The target is SarZ, a bacterial transcriptional regulator of the helix-turn-helix type, and the binder is a 65-residue helical miniprotein.

Target sequence: MDQHISQRNLPLLLTKARETIISQFRPILKHYGLTEQQWRGLRGLFEEGRGEPCYLCECCEILSPSMTGILKRLGEMGLISREPMQGDKRRVLISLTTKSEQLSREIIPLVQHQYHLIEQAWGPDLISQIYNDIESLIERSNVKVKPVQLPVRST

Starting binder sequence: SELEEMLNEVIEEAKRRGWSYTRLLEEFDARVYRRAIERGLPFSAFRREFREAKELIKRLKEEAR

Co-folded model of the target and the binder:
């Protein structure tokens, strides 16, 4: 762990932890020509079945401008389709194609195996505790945190 | 049913290992996907069972609170 620079930076620590974990899956995704965000979008669609772009942004924790590019690229790869919503042709539903299901049948077992390898290498008890602590943090976020009172900024 | 027995097995393992509900559902998903691959079935064939399992786990989580 780097020496602290005299200030708290939990967001940076979480970013480093995230990178430590996701780097273990990057070779799999690269082999199939996918970025992490593209895979997150596919997983979100796989779990939800179908969805509007704005709903998918929330489910996948992907910012709306990034989602537009992700859906465009996934469409170019033949992995998603767009259908007008019944009753409102101005709104579209995004869904997975047969090609994306076939691709996922190859990727999902590799990802699951990689998770087992991570647990074996870093310790299943450590990984289990990380799940518990992160889930607890997310649940505690329902408790409103009072914002600090901000000073008036000069122009 | 076979998926109900699988869910019960995962729940018991989760109790022994101290898994969070997220980790429990991920293990169940993994086993169902593996079963679908083994039987040559589309993943969508188990969508109802996935939804029912998520609802059951949600209730168990709320009751254990």

The site on SarZ is mostly helical. It takes in the stretch from L45 to G49, a face carrying E101, R105, I108 and Q112, and a region around Y131, N132, E135 and E139. Every structure and outcome here comes from prediction, and none has been measured. Each round makes one replacement in the parent, meaning the best design so far.

## Round 1: position 21

Changing Y to G at position 21, at the start of the binder's second helix, is predicted to be very harmful. Y21 hydrogen-bonds to the target's E135 through its backbone, and the variant has no reliable placement on SarZ. Glycine retains that backbone group, so the cause may be its flexibility, which could loosen the helix.

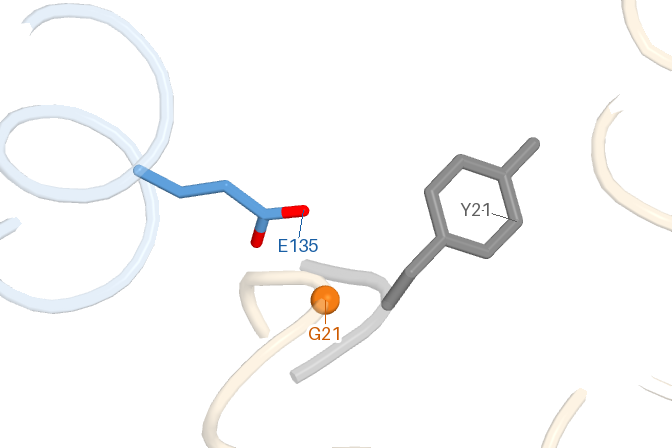
Y to G at position 21, overlaid on the parent's pose near E135, with the old side chain gray, the new one orange and target residues blue. In every panel, a dashed line is a polar contact in that particular model; the text goes by what most predictions agree on, which may be fewer bonds.

## Round 2: position 36

With A to K at position 36, in the second helix, computed binding goes down sharply. Alanine only grazes the target's R105, and with lysine no dependable complex emerges. A long, positive side chain may be crowded here or repelled by the arginine.

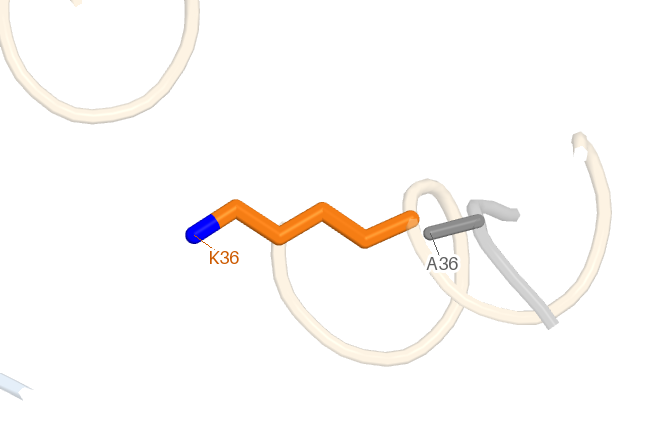
A to K at position 36, overlaid on the parent's pose, with no target residue near enough to draw.

## Round 3: position 43

Replacing F with E at position 43, in the loop after the second helix, is expected to reduce affinity greatly. The ring lies against the target's F46, S104, R105 and I108, while the backbone hydrogen-bonds to E101. Glutamate leaves the binding mode unresolved, probably because it brings a charge into a largely greasy patch.

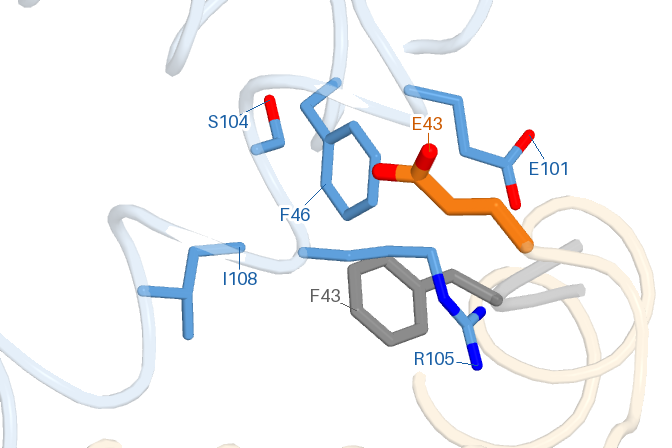
F to E at position 43, overlaid on the parent's pose among the target's F46, E101, R105 and I108.

## Round 4: position 43

F to L at position 43 comes out far behind in the prediction. Leucine is hydrophobic, yet it yields no trustworthy pose to replace the ring's fit against the target's F46 and I108. Greasiness alone is apparently insufficient, and shape may matter too.

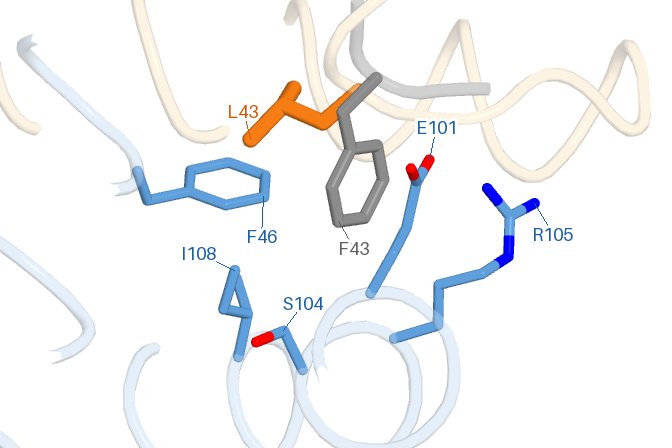
F to L at position 43, overlaid on the parent's pose beside the target's F46, S104 and I108.

## Round 5: position 43

When F becomes D at position 43, predicted affinity falls steeply, and the binder cannot be placed with confidence. Aspartate offers little nonpolar surface to the target's F46 and I108, and its negative charge would lie near E101, so it likely shares glutamate's difficulty.

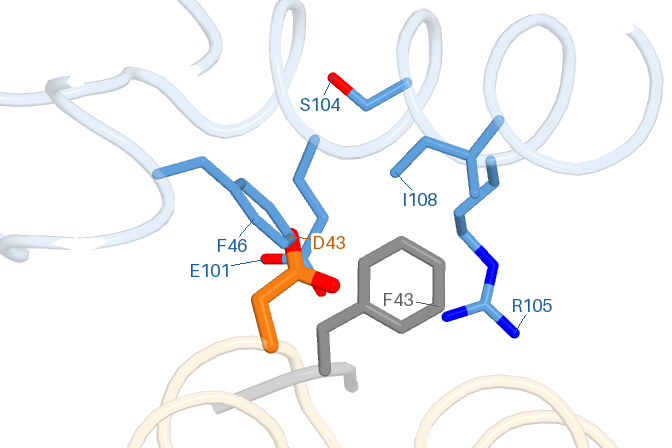
F to D at position 43, overlaid on the parent's pose near the target's F46, E101 and I108.

## Round 6: position 20

S to Y at position 20, in the loop before the second helix, is predicted to be harmful. Serine nestles against the target's Y131 and N132, hydrogen-bonding to N132 through its backbone and to E135 through its side chain. The variant's pose is uncertain. A bulky ring probably cannot put its hydroxyl where serine does.

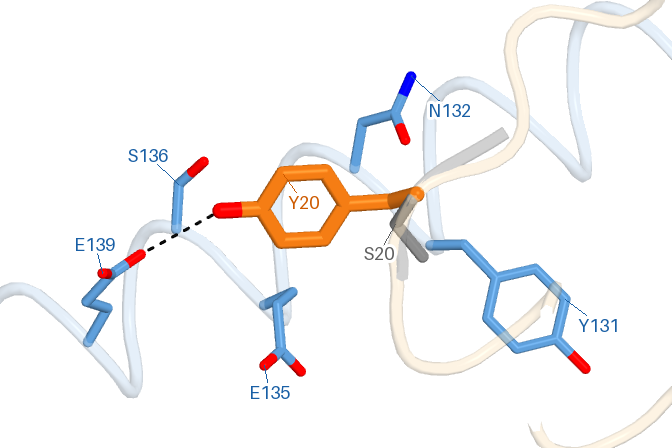
S to Y at position 20, with the target's Y131, N132, E135 and E139.

## Round 7: position 29

Replacing D with K at position 29, midway along the second helix, is expected to enhance affinity greatly. Aspartate has no lasting contact with SarZ, whereas lysine rests against the target's E47 and forms a salt bridge with it. A likely repulsion between acids thus becomes an attraction. This variant is the new parent.

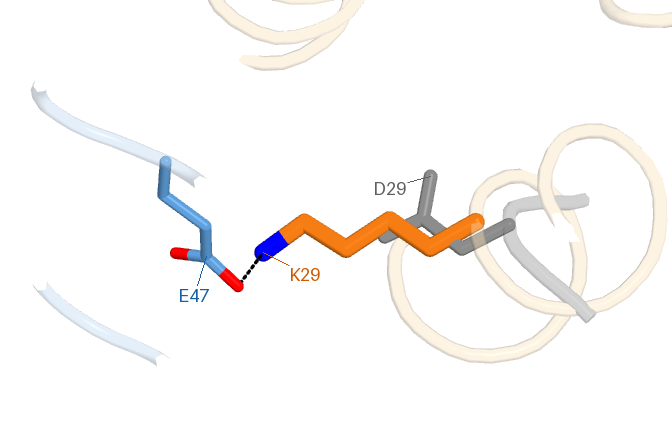
D to K at position 29, with the target's E47.

## Round 8: position 21

Y to R at position 21 leaves predicted affinity about level. Arginine keeps the backbone hydrogen bond to the target's E135 and adds salt bridges to E135 and E139, but the binder's K61 loses its own bridge to E135. The gain and loss may offset each other. The parent keeps tyrosine.

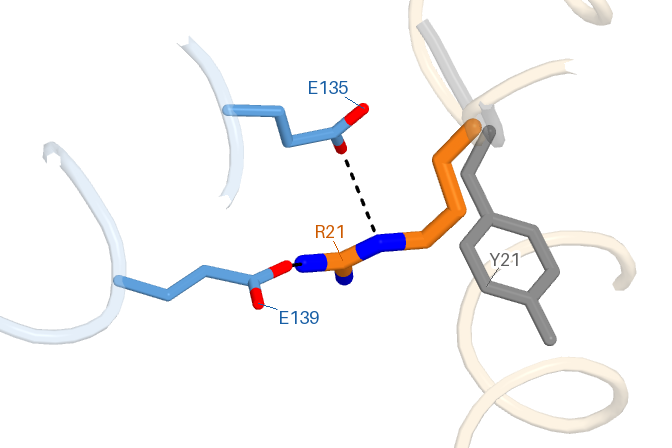
Y to R at position 21, with the target's E135 and E139.

## Round 9: position 17

Changing R to A at position 17, in the first helix, is predicted to be harmless, though no help. Both residues merely brush the target's S128, so the long side chain seems to contribute little. The replacement is not carried forward.

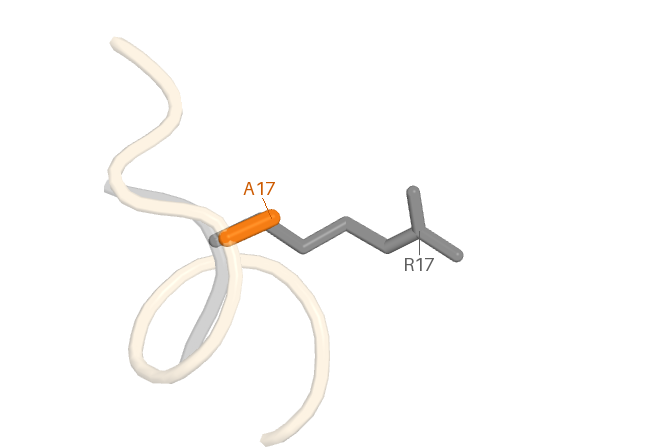
R to A at position 17, where no target residue lies close enough to be shown.

## Round 10: position 41

Computed binding hardly moves with L to N at loop position 41. Either residue hydrogen-bonds to the target's R105 through its backbone, which may explain the tolerance. Elsewhere, the binder's K61 gains packing against E139, its Y21 loses the bond to E135, and its R47 leaves E48. Leucine stays.

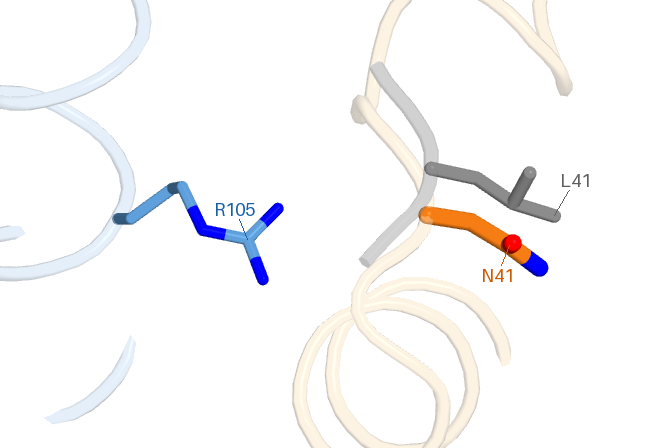
L to N at position 41, with the target's R105.

## Round 11: position 33

With Y to R at position 33, in the second helix, predicted affinity falls a long way. Tyrosine lies against the target's I108, and arginine gives no convincing complex. A flexible, charged side chain is presumably a poor substitute for a flat ring on this nonpolar surface.

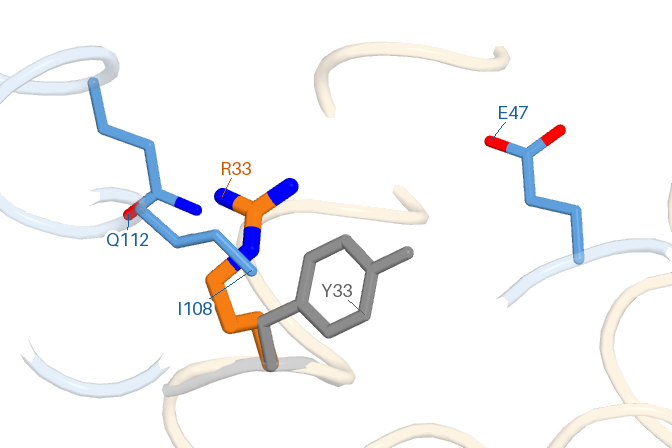
Y to R at position 33, overlaid on the parent's pose near the target's E47, I108 and Q112.

## Round 12: position 26

E to Y at position 26, in the second helix, is expected to reduce affinity severely. Glutamate both presses against the target's Y131 and hydrogen-bonds to it, while tyrosine makes no persistent contact. The binder's F43 also loses the packing against E101 that it has in this parent. The carboxylate's pairing with Y131 appears to be an important anchor.

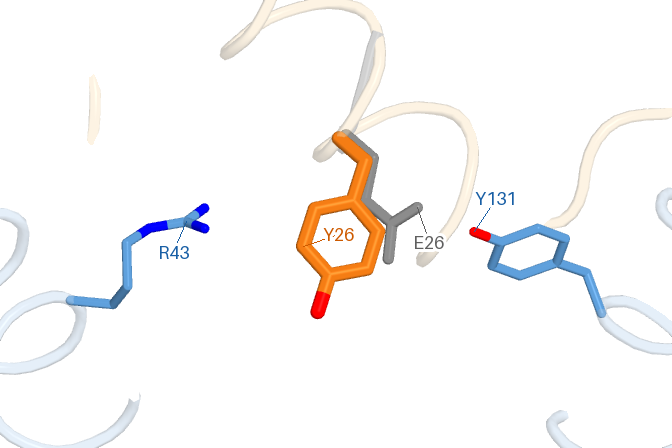
E to Y at position 26, with the target's R43 and Y131.

## Round 13: position 47

R to Y at position 47, in the third helix, comes out about even in the prediction. The binder's arginine lies along the target's E47, E48 and G49. Tyrosine covers the same stretch and reaches F46 too, but the extra contact brings no clear benefit, and the parent is unchanged.

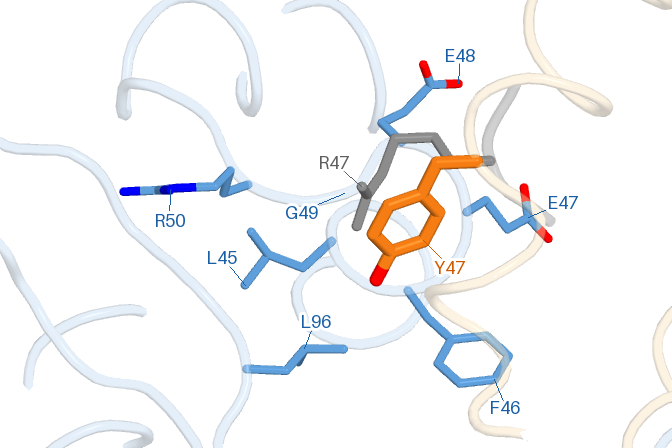
R to Y at position 47, with the target's L45, F46, E47, E48 and G49.

## Round 14: position 51

Replacing R with K at position 51, in the third helix, is predicted to be harmless. Arginine hydrogen-bonds to the backbone of the target's E48, and lysine holds no regular contact, so that bond seems dispensable. With nothing gained, arginine remains.

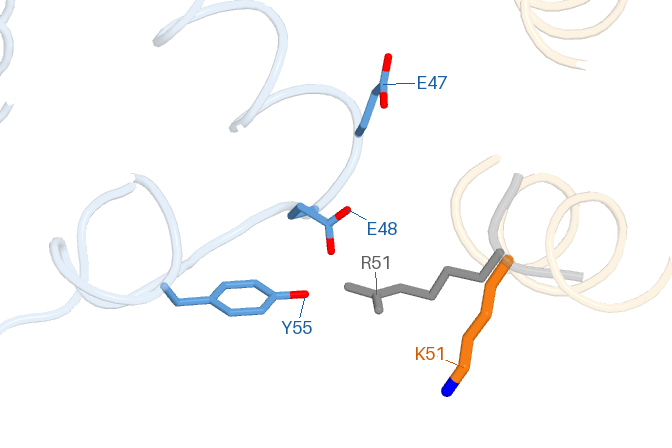
R to K at position 51, with the target's E47, E48 and Y55.

## Round 15: position 47

After R to A at position 47, computed binding is much the same. Of the target's E47, E48 and G49, alanine touches only E48. The binder's S44 gains hydrogen bonds to E101 and its F50 settles against E47, while F43 loses packing with E101. Neighbors may be compensating for the shorter side chain. The parent is retained.

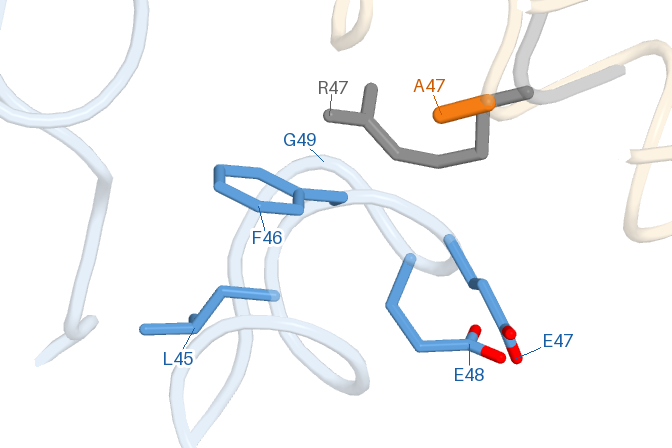
R to A at position 47, beside the target's stretch from L45 to G49.

## Round 16: position 40

G to W at position 40, in the loop after the second helix, is predicted to be highly harmful. Glycine just skims the target's R105, and tryptophan leaves no credible pose. That slight contact explains little. The turn may need a backbone shape that suits glycine, or may lack room for the ring.

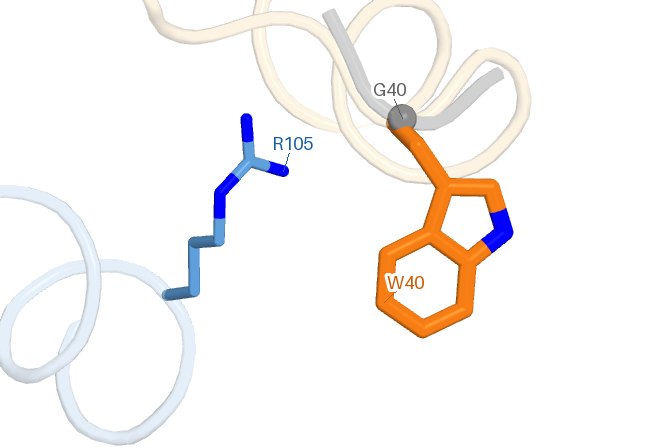
G to W at position 40, overlaid on the parent's pose near the target's R105.

## Round 17: position 43

With F to I at position 43, predicted affinity rises. Isoleucine keeps the packing against the target's F46, E101, S104 and I108 and the backbone bond to E101, giving up R105. Meanwhile, the binder's Y33 gains packing against F46 and E47 and a hydrogen bond to E47.

The smaller residue may let Y33 settle closer. Size cannot be the whole explanation, since leucine fares badly, although in a parent without K29. Isoleucine's branch next to the backbone may suit this spot better. This variant becomes the parent.

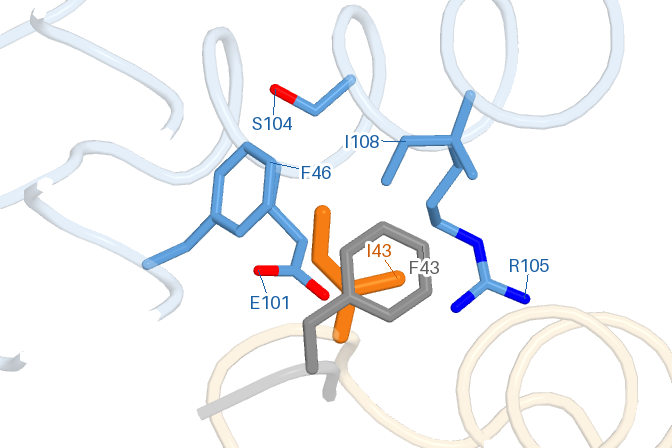
F to I at position 43, with the target's F46, E101, S104, R105 and I108.

## Round 18: position 33

Y to K at position 33 sends computed binding down sharply. In this parent, tyrosine touches the target's F46, E47 and I108 and hydrogen-bonds to E47. Lysine could in principle pair with E47, yet no reliable pose results. As with arginine, positive charge seems unable to make up for the ring.

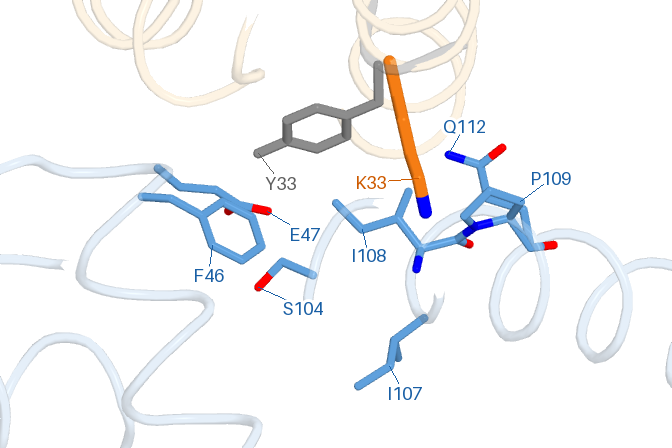
Y to K at position 33, overlaid on the parent's pose among the target's F46, E47, I108 and Q112.

## Round 19: position 43

Changing I to V at position 43 is expected to leave affinity roughly unchanged. Valine holds on to the target's F46 and I108 and the backbone bond to E101, trading packing with E101 and S104 for R105. The binder's K29 adds packing against E47, and its R34 loses a hydrogen bond to Q112. Valine also branches next to the backbone, which fits the idea that this shape suits the patch. Isoleucine stays.

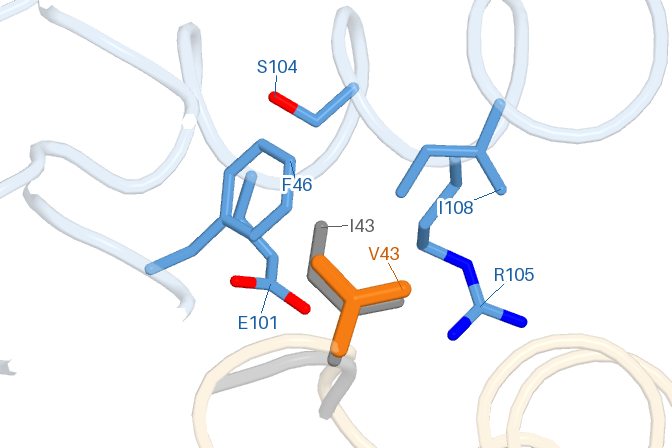
I to V at position 43, with the target's F46, E101, S104, R105 and I108.

## What SarZ wants from a binder

The best design carries D to K at position 29 and F to I at position 43. It comes out far ahead of the start in the prediction, with a confidently modelled interface.

Final binder sequence: SELEEMLNEVIEEAKRRGWSYTRLLEEFKARVYRRAIERGLPISAFRREFREAKELIKRLKEEAR

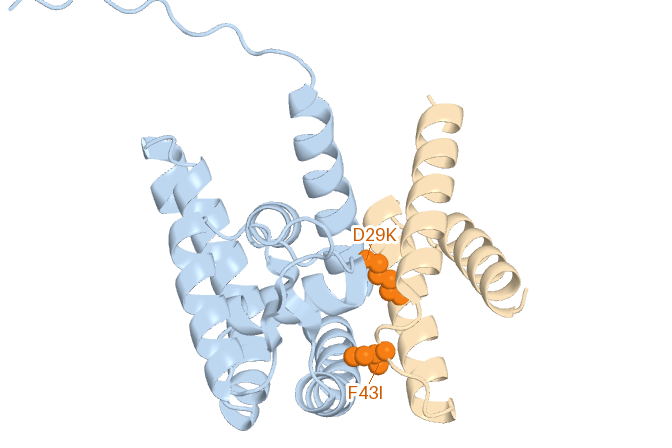
The whole final complex, with the target pale blue, the binder pale orange and the side chains that differ from the start as orange spheres.

Around the target's Y131, N132 and E135, the predictions favor precise polar contacts: a small serine at binder position 20 and glutamate at 26, with tyrosine disfavored at both. The binder's T22 also bonds to E135, R23 pairs with E119, and K61 with E135 and E139, though these binder positions remain untested.

At the target's F46 and I108, the predictions favor a tyrosine ring at binder position 33 and a compact, branched isoleucine or valine at 43. Beside this patch, they favor lysine at 29 to meet E47. Extra positive charge is not a general remedy, as arginine at 21 brings no predicted gain.

Binder positions 17, 41, 47 and 51 tolerate the replacements tried. The predictions argue against acids or leucine at 43, arginine or lysine at 33, glycine at 21, and putting lysine at 36 or tryptophan at 40 in place of the small residues near the target's R105.